Reshaping a minibinder against a lipopolysaccharide-assembly protein

The target is a lipopolysaccharide-assembly protein from Candidatus Amoebophilus, or possibly one domain of it: MNKYFYTSIILVALILEGCFMYSFSGSSLSKEAKTFSIQEFQSNVALGPSDLAEQLTQKLRAEIIQKTGLKEVFSNGDIQFEGTITEFKYTPIAPRSSDTGDVSSRDQLSITVQVNYSNAYDKDFEFNKKSFTQTTDIDTSADRIAEEPGMVEDVLKKLIKDIFNASIANW

The starting binder has 72 residues: EEQILKLRRKMMRQMRQQTKTYKRNQKEVEKYVASFKSPKERERERKLVKKRQQQKMQRMMRRYQRKFLQLL

Modelled complex:
Amino acid sequence: MNKYFYTSIILVALILEGCFMYSFSGSSLSKEAKTFSIQEFQSNVALGPSDLAEQLTQKLRAEIIQKTGLKEVFSNGDIQFEGTITEFKYTPIAPRSSDTGDVSSRDQLSITVQVNYSNAYDKDFEFNKKSFTQTTDIDTSADRIAEEPGMVEDVLKKLIKDIFNASIANW
Amino acid sequence: EEQILKLRRKMMRQMRQQTKTYKRNQKEVEKYVASFKSPKERERERKLVKKRQQQKMQRMMRRYQRKFLQLL
């Protein structure tokens, strides 16, 4: 008799724990925000394409529009972004041997951006000068100039996801 | 109006900052260029970096021009 009673209580407690998790996955923060604004990103880097900051700005804008339905305004949106690209560099990665016995090495492209994010309806999730870094690799023998647009697109896509997840997707 | 003056001041600050950044970055550019083995490749990469920095400044100037036109 007591054995089955305690078993029932334990099962109910486990079920209650699961329901608690579902109850707190709210999206009420995004429902209150209606507008966003993005200041054009700045670039302090020595290397990379001349439109790197513009590409980042436009990709972040597109991600917000696609995923949230927020309306863009010129300034003072409910959600605000700005930032600076602080790093664009290639770093050698340790050489690796190929199956043919040739030694091949890889370079890693790294891009870092510092982002300021404000939210009129949730001050607790704002951040200032938060750094986001993402990378991609390329074979050292590849034509770096020809491959750069694809590498940049890949890294920026990853950066946009990180920025979005740290700000708006914290619903 | 006061908003036009604020935009002009912001533009001038960013131009000064980009000039400082360009000068500071010359050491990094020379390190990057030095990683190439051939003098011919080093010259090519130096020219490319210079061209891209000029284009970056031009993009910044065009962006401010568009903002001024929007205020008018």
């Amino acid at each position: 008799m007591n054995k089955y009673f305690y078993t029932s209580i334990i099962l109910v407690a486990l079920i209650l724990e699961g329901c608690f998790m579902y109850s707190f996955s709210g999206s009420s923060l995004s429902k209150e925000a209606k507008t966003f604004s993005i200041q054009e990103f700045q670039s302090n880097v020595a290397l990379g394409p001349s439109d790197l900051a513009e590409q980042l700005t436009q990709k972040l804008r597109a991600e917000i529009i696609q995923k949230t339905g927020l309306k863009e305004v010129f300034s003072n949106g409910d959600i605000q972004f700005e930032g600076t690209i602080t790093e664009f560099k290639y770093t050698p990665i340790a050489p690796r041997s190929s199956d043919t016995g040739d030694v091949s090495s890889r370079d890693q492209l790294s891009i870092t951006v510092q982002v300021n994010y404000s939210n009129a309806y949730d001050k607790d999730f704002e951040f200032n000068k938060k750094s986001f870094t993402q990378t991609t690799d390329i074979d050292t023998s590849a034509d770096r100039i020809a491959e750069e647009p694809g590498m940049v697109e890949d890294v920026l896509k990853k950066l946009i996801k990180d920025i979005f997840n740290a700000s708006i997707a914290n619903w | 109006e006061e908003q036009i003056l604020k935009l002009r001041r912001k533009m001038m600050r960013q131009m000064r900052q980009q000039t400082k950044t360009y000068k500071r970055n010359q050491k990094e550019v020379e390190k990057y260029v030095a990683s190439f083995k051939s003098p011919k490749e080093r010259e090519r990469e130096r020219k490319l970096v210079k061209k891209r920095q000029q284009q970056k400044m031009q993009r910044m100037m065009r962006r401010y021009q568009r903002k001024f036109l929007q205020l008018l």

The site centres on a long target loop running through Glu40, Ser43, Asn44, Val45, Ala46, Leu47, Gly48, Pro49, Ser50 and Asp51. It offers exposed backbone for hydrogen bonding, along with a few nonpolar side chains. Nearby target helices contribute Glu54, Ile145 and Glu148. The binder meets this surface with two helices, the first lying along Ser43 to Leu47 and the second reaching from Ile145 across the loop to Glu40.

All structures and outcomes here are computed rather than measured, with each effect drawn from a comparison of modelled interfaces. Every variant is built on the best design so far, called the baseline, and judged against it.

Once Q18A+R63E is in the sequence, affinity is predicted to be lower. Gln18, on the binder's first helix, hydrogen bonds to the backbone of target Ser43, which alanine's methyl group cannot do. On the second helix, Glu63 still rests against target Glu40 as Arg63 did, but now sets one negative charge beside another. Either change could explain the decline, and a new hydrogen bond from binder Lys56 to Ser43 does not offset it. The baseline stays as it is.

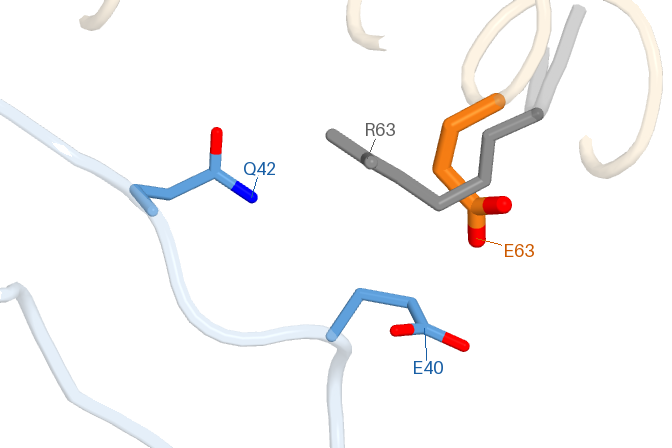
R63E is shown with target Glu40 and Gln42, with the old side chain in gray, the new one in orange and the target's residues in blue. In every panel, a dashed line is a polar contact in that particular model; the text follows the consensus of the predictions, so the two can differ.

It would seem that E1S leaves predicted affinity for the target higher. Position 1 is at the binder's amino terminus, where neither glutamate nor serine makes a steady contact with the target. Serine often caps the start of a helix well, but the contacts themselves do not explain the gain. E1S joins the baseline.

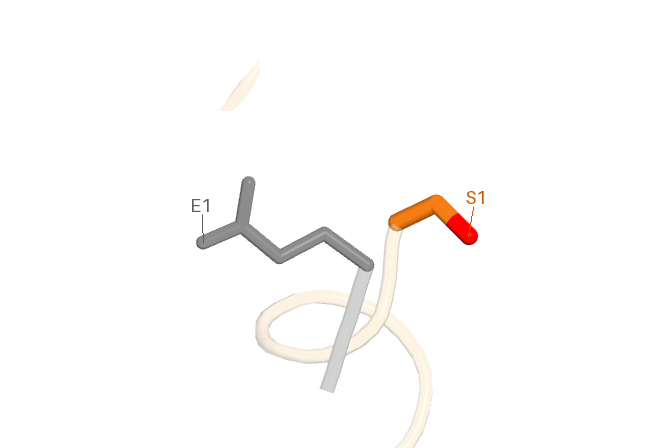
E1S is shown with the old binder laid onto the new pose and no target residue close enough to draw.

For the R59K variant, the predicted verdict is an impaired binder. Arg59, on the binder's second helix, lies against target Ser50 and Asp51 and forms a salt bridge with Glu54. Lysine keeps the positive charge, yet only grazes those residues. The likely lesson is that charge alone is not enough here: arginine's longer reach and flat guanidinium group let it engage the loop and the neighbouring helix together. Arg59 is retained.

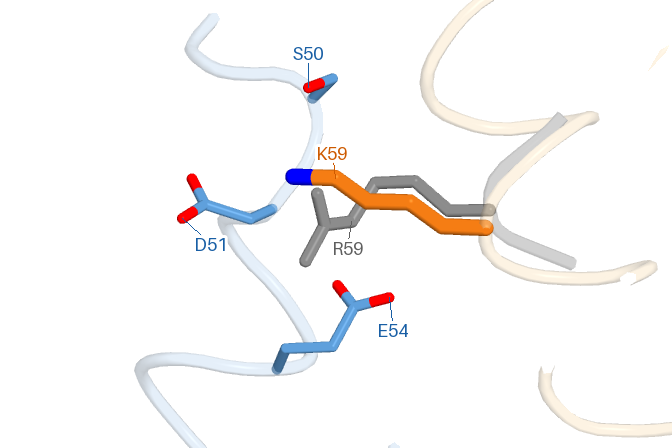
R59K is shown with target Ser50, Asp51 and Glu54.

Here R44K+L48Q is examined, and it diminishes modelled binding. Both positions are on the binder's second helix. Arg44 only brushes target Asp143 and Ile145, and lysine holds no lasting contact there. Leu48 sits against Ile145 in a hydrophobic pairing that disappears with the polar glutamine. Losing that pairing is the more obvious explanation, although the substitutions are not tested apart. Binder Tyr32 picks up a contact with target Arg144, but the variant is set aside.

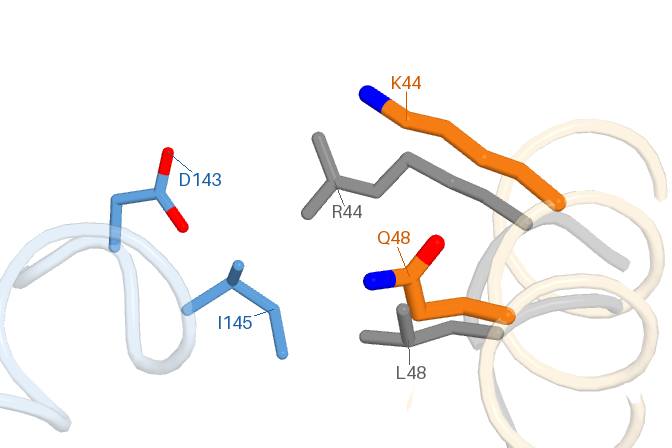
L48Q and R44K are shown with target Asp143 and Ile145.

In silico, the R52K variant's affinity declines sharply relative to the baseline. Arg52, in the middle of the binder's second helix, lies over target Gly48 and Pro49 while forming a salt bridge with Glu148. Lysine preserves the salt bridge but gives up the packing against the loop. The effect spreads along the helix, as binder Leu48 leaves Ile145 and Arg59 loses its packing against Ser50. New contacts from binder Tyr32 to Arg144 and from binder Glu45 to Ile145 do not compensate. Arginine's fit over the loop appears to help seat the whole helix, and Arg52 stays.

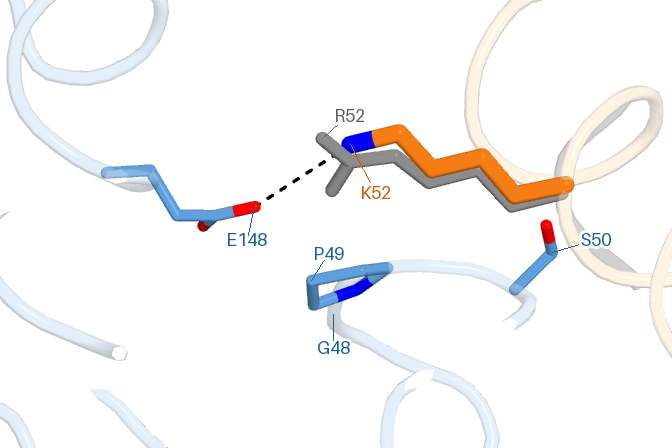
R52K is shown with target Gly48, Pro49, Ser50 and Glu148.

The computed binding call for Q18F+Y32I+R63K is a large loss. In the baseline, binder Gln18 hydrogen bonds to the Ser43 backbone, Tyr32 leans on Leu47, and Arg63 touches Glu40 and pairs with Glu54. The variant cannot be placed reliably on the target, so its new contacts are unknown. Removing a hydrogen-bonding amide, an aromatic ring and a guanidinium group at once may disturb too much of the interface, but no one substitution can be blamed. None is kept.

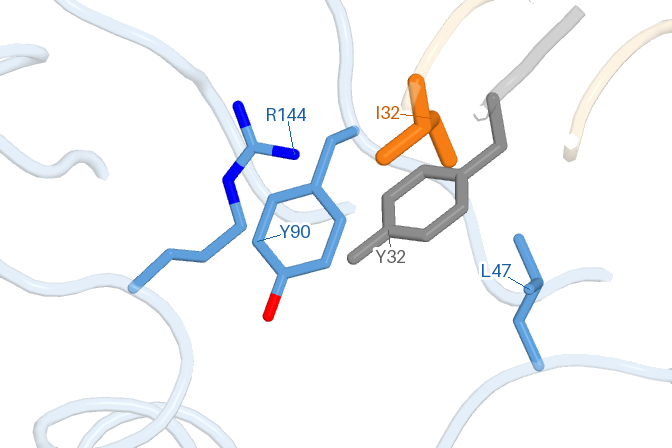
Y32I is shown with target Leu47, Tyr90 and Arg144.

With L48M+Q55R in the sequence, affinity is expected to be lower. On the binder's second helix, Met48 meets target Ile145 just as leucine does, and Arg55 only skims target Ser50, as glutamine does in this baseline. The contacts therefore leave the decline unexplained. Both new side chains are longer and more flexible, with no added interaction to show for it, and the baseline is unchanged.

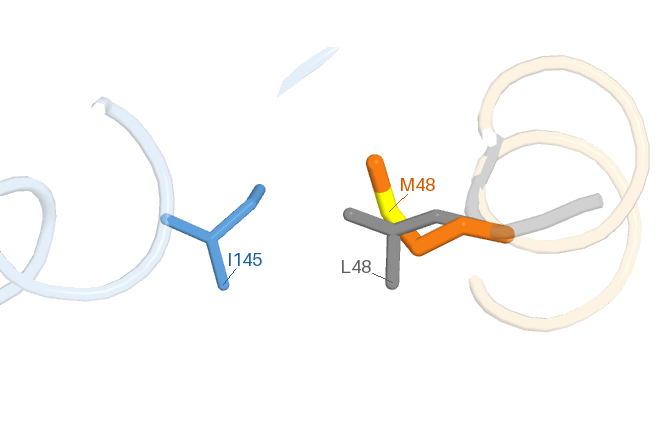
L48M is shown with target Ile145.

It would seem that E45D leaves computed affinity lower. Glu45, early in the binder's second helix, has only a glancing contact with target Ile145, whereas aspartate packs against it. Binder Ser35 also gains a hydrogen bond to Arg144, and binder Arg44 a salt bridge with Asp143. Added contacts do not guarantee a better design. Pressing a carboxylate against a hydrophobic side chain may be costly, and aspartate is also a poorer helix former than glutamate. The substitution is dropped.

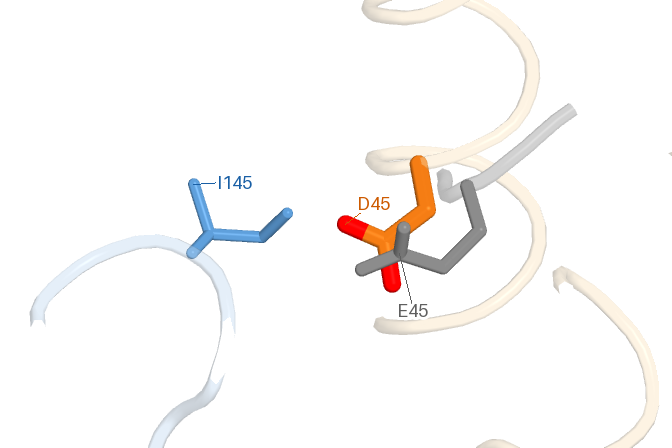
E45D is shown with target Ile145.

The N25L variant receives a predicted verdict of impaired binder. Asn25, on the binder's first helix, hydrogen bonds to the backbone of target Asn44 and rests on Ala46. Leucine touches both Val45 and Ala46, and further packing appears at binder Tyr22, Tyr32 and Glu45, but the hydrogen bond is gone. This suggests that the loop's exposed backbone is better served by a polar partner than by extra nonpolar cover. Asn25 remains.

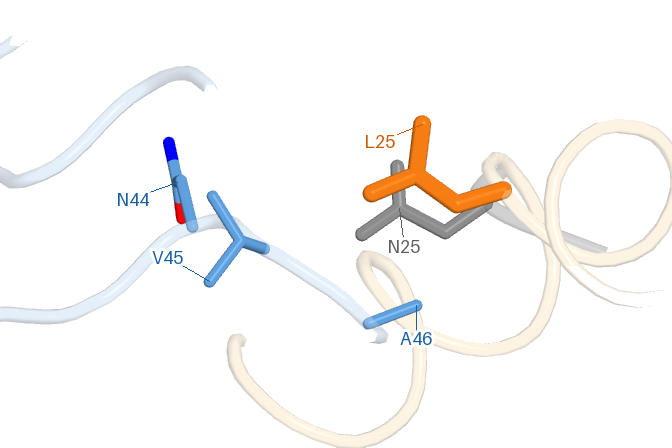
N25L is shown with target Asn44, Val45 and Ala46.

Here T21Q+R24K+R52Y is examined, and it greatly diminishes predicted binding. On the binder's first helix, Gln21 keeps threonine's packing against target Asn44 and adds a hydrogen bond to its backbone, while Lys24 loses arginine's faint contact with that residue. On the second helix, Tyr52 merely brushes Gly48, Ser50 and Glu148, so both the loop packing and the salt bridge of Arg52 are lost. New polar contacts from binder Lys10, Gln18 and Asn25 do not rescue the variant. Given the R52K result, position 52 is the likeliest cause, though it is not isolated here. All three substitutions are discarded.

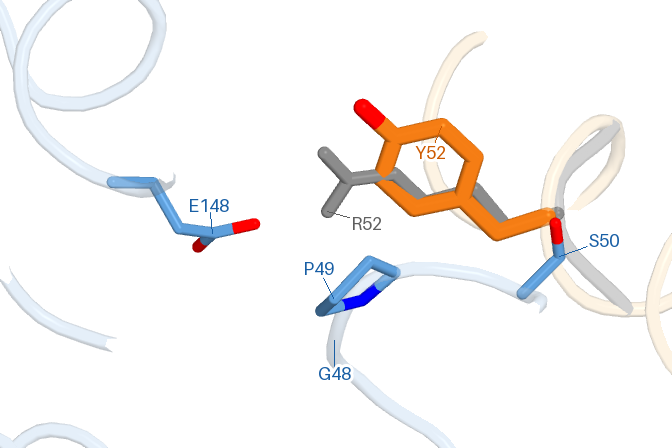
R52Y is shown with target Gly48, Pro49, Ser50 and Glu148.

In silico, the Q53E+Q55I+R59Q variant's affinity falls far below the baseline's. All three positions are on the binder's second helix, where Gln53 and Gln55 lightly touch target Ala46 and Ser50, and Arg59 engages Ser50, Asp51 and Glu54. No trustworthy arrangement emerges for the new complex. Removing a positive charge and adding a negative one plausibly suits this acidic part of the target poorly, but the individual effects cannot be separated. The baseline stands.

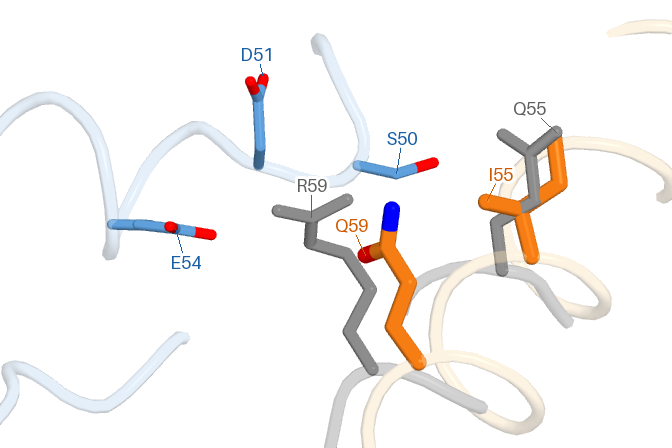
R59Q and Q55I are shown with target Ser50, Asp51 and Glu54.

The computed binding call for M11F+E45I is a gain. Position 11, on the binder's first helix, has no steady contact as either methionine or phenylalanine. At position 45, isoleucine turns glutamate's glancing touch into packing against target Ile145. Aspartate also packs there yet fares worse, which suggests that the nonpolar character of the contact is what matters. Along the binder's first helix, hydrogen bonds appear from Lys10 to Gln39, from Gln18 to Asn44 and from Arg24 to the Asn44 backbone, while Thr21 slips off Asn44. Ile45 offers the more direct explanation, but the credit belongs to the pair, and both enter the baseline.

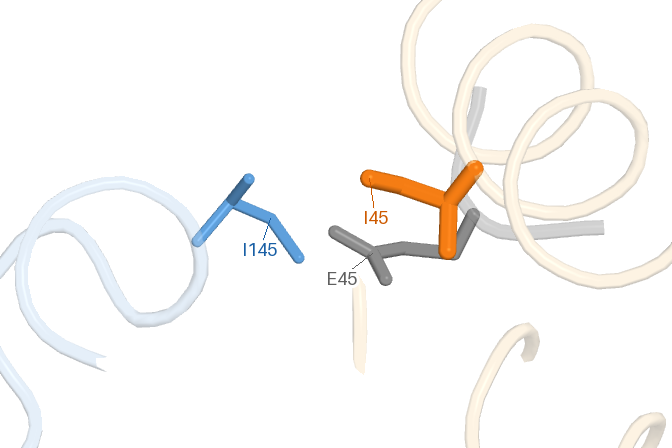
E45I is shown with target Ile145.

Once R59H+R63K is in the sequence, affinity is predicted to be lower. In the current baseline, binder Arg59 rests on target Asp51, while Arg63 lies against Glu40 and forms a salt bridge with Glu54. His59 hydrogen bonds to both glutamates and packs against Glu54, but Lys63 keeps only a marginal contact with Glu40. The hydrogen bonds from binder Lys10 and Arg24 also vanish, although Lys56 draws closer to target Ser43. A mostly neutral histidine and a lysine appear to serve this acidic patch less well than the arginines, which are both retained.

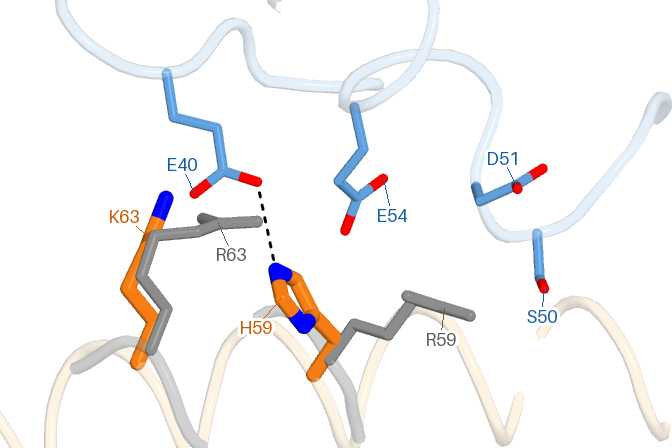
R59H and R63K are shown with target Glu40, Ser50, Asp51 and Glu54.

It would seem that K10R+Q14E+K67L leaves modelled affinity higher. On the binder's first helix, Arg10 keeps lysine's hydrogen bond to target Gln39 and adds packing against it, while Glu14 stays against Gln42 but loses glutamine's hydrogen bond. Near the end of the second helix, Lys67 scarcely reaches Gln39, whereas leucine settles against target Phe74. That hydrophobic contact and the closer fit at Gln39 could both strengthen this end of the interface. No substitution is tested alone, and all three are carried forward.

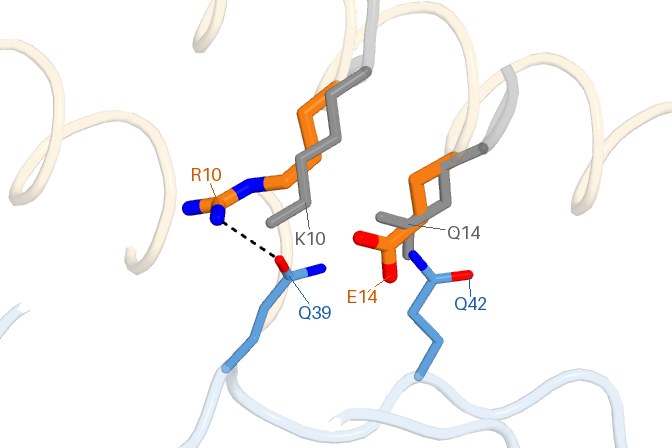
K10R and Q14E are shown with target Gln39 and Gln42.

For the R24H variant, the predicted verdict is a roughly equivalent binder. Arg24, on the binder's first helix, hydrogen bonds to the backbone of target Asn44, and the shorter histidine makes no steady contact. The hydrogen bond from binder Gln55 to Ser50 is lost too. These bonds apparently contribute little, in contrast to the one from neighbouring Asn25. With no clear gain, the baseline keeps Arg24.

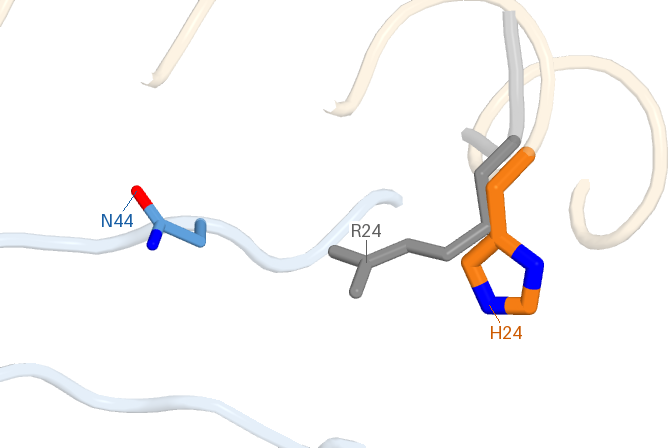
R24H is shown with target Asn44.

Here E28D+L48M is examined, and predicted binding is essentially unaffected. On the binder's first helix, Glu28 grazes target Ala46, and aspartate grazes Leu47 instead. Met48 again preserves leucine's packing against Ile145, while binder Arg10 loses its hydrogen bond to Gln39. Methionine thus seems tolerable at position 48 in this setting, hinting that Q55R may have contributed to the earlier decline, although the baselines differ. Neither substitution is adopted.

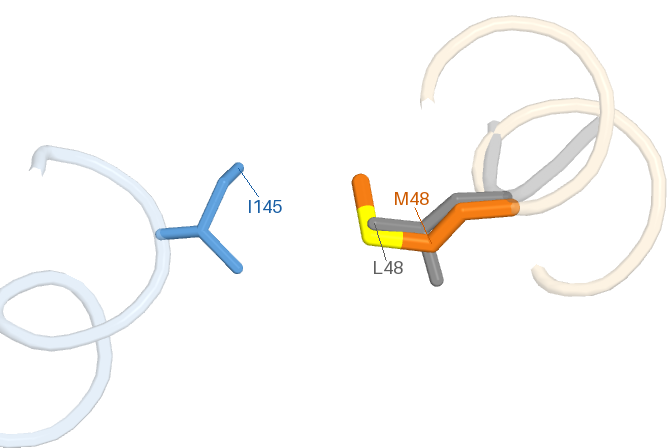
L48M is shown with target Ile145.

In silico, the L7A+R8Q variant's affinity is about on par with the baseline's. Both positions lie early in the binder's first helix and have no steady contact with the target before or after the change. Alanine and glutamine both sit comfortably in helices, so an even result is consistent with the structure. The baseline is left as it is.

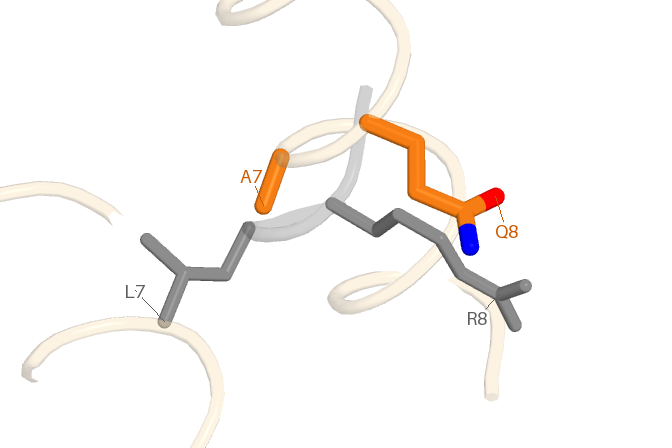
L7A and R8Q are shown with no target residue close enough to draw.

The best design overall carries E1S+K10R+M11F+Q14E+E45I+K67L. It has a confidently modelled interface and is predicted to bind far better than the starting design.

Its sequence is: SEQILKLRRRFMREMRQQTKTYKRNQKEVEKYVASFKSPKERERIRKLVKKRQQQKMQRMMRRYQRLFLQLL

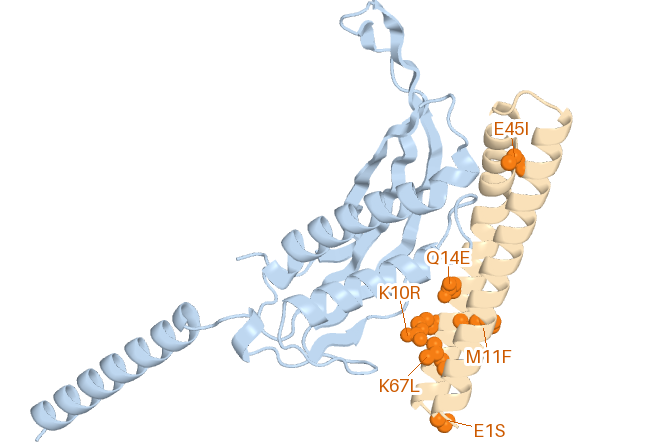
The whole final complex is shown with the target in pale blue, the binder in pale orange and the side chains that differ from the start as orange spheres.

Against this target, the predictions favor a polar centre with hydrophobic contacts at either end. The clearest preferences are for arginine at binder position 52, covering target Gly48 and Pro49 while pairing with Glu148, and at position 59, spanning Ser50, Asp51 and Glu54. Lysine is an inadequate replacement at either. Arg63 beside target Glu40 also looks worth keeping, though it is only ever changed in combination.

Along the target loop, the predictions favor side chains that can hydrogen bond to the backbone. The best evidence is for binder Asn25 at Asn44, with less direct support for Gln18 at Ser43. Binder Lys56 bonds to the backbone of Ser43 and Val45, and Val49 rests on Leu47, but neither is varied. At the ends, the favored designs place binder Ile45 and Leu48 against target Ile145, Tyr32 against Leu47, Tyr90 and Arg144, Leu67 against Phe74, and Arg10 against Gln39, with the support for each coming from combined substitutions. Binder positions 7, 8, 24 and 28 appear tolerant of the changes tried.

The predictions argue against replacing the arginines at 52 and 59, bringing negative charge toward the target's acidic patch, putting short acidic or polar side chains against Ile145, and trading Asn25's bond to the target backbone for hydrophobic bulk.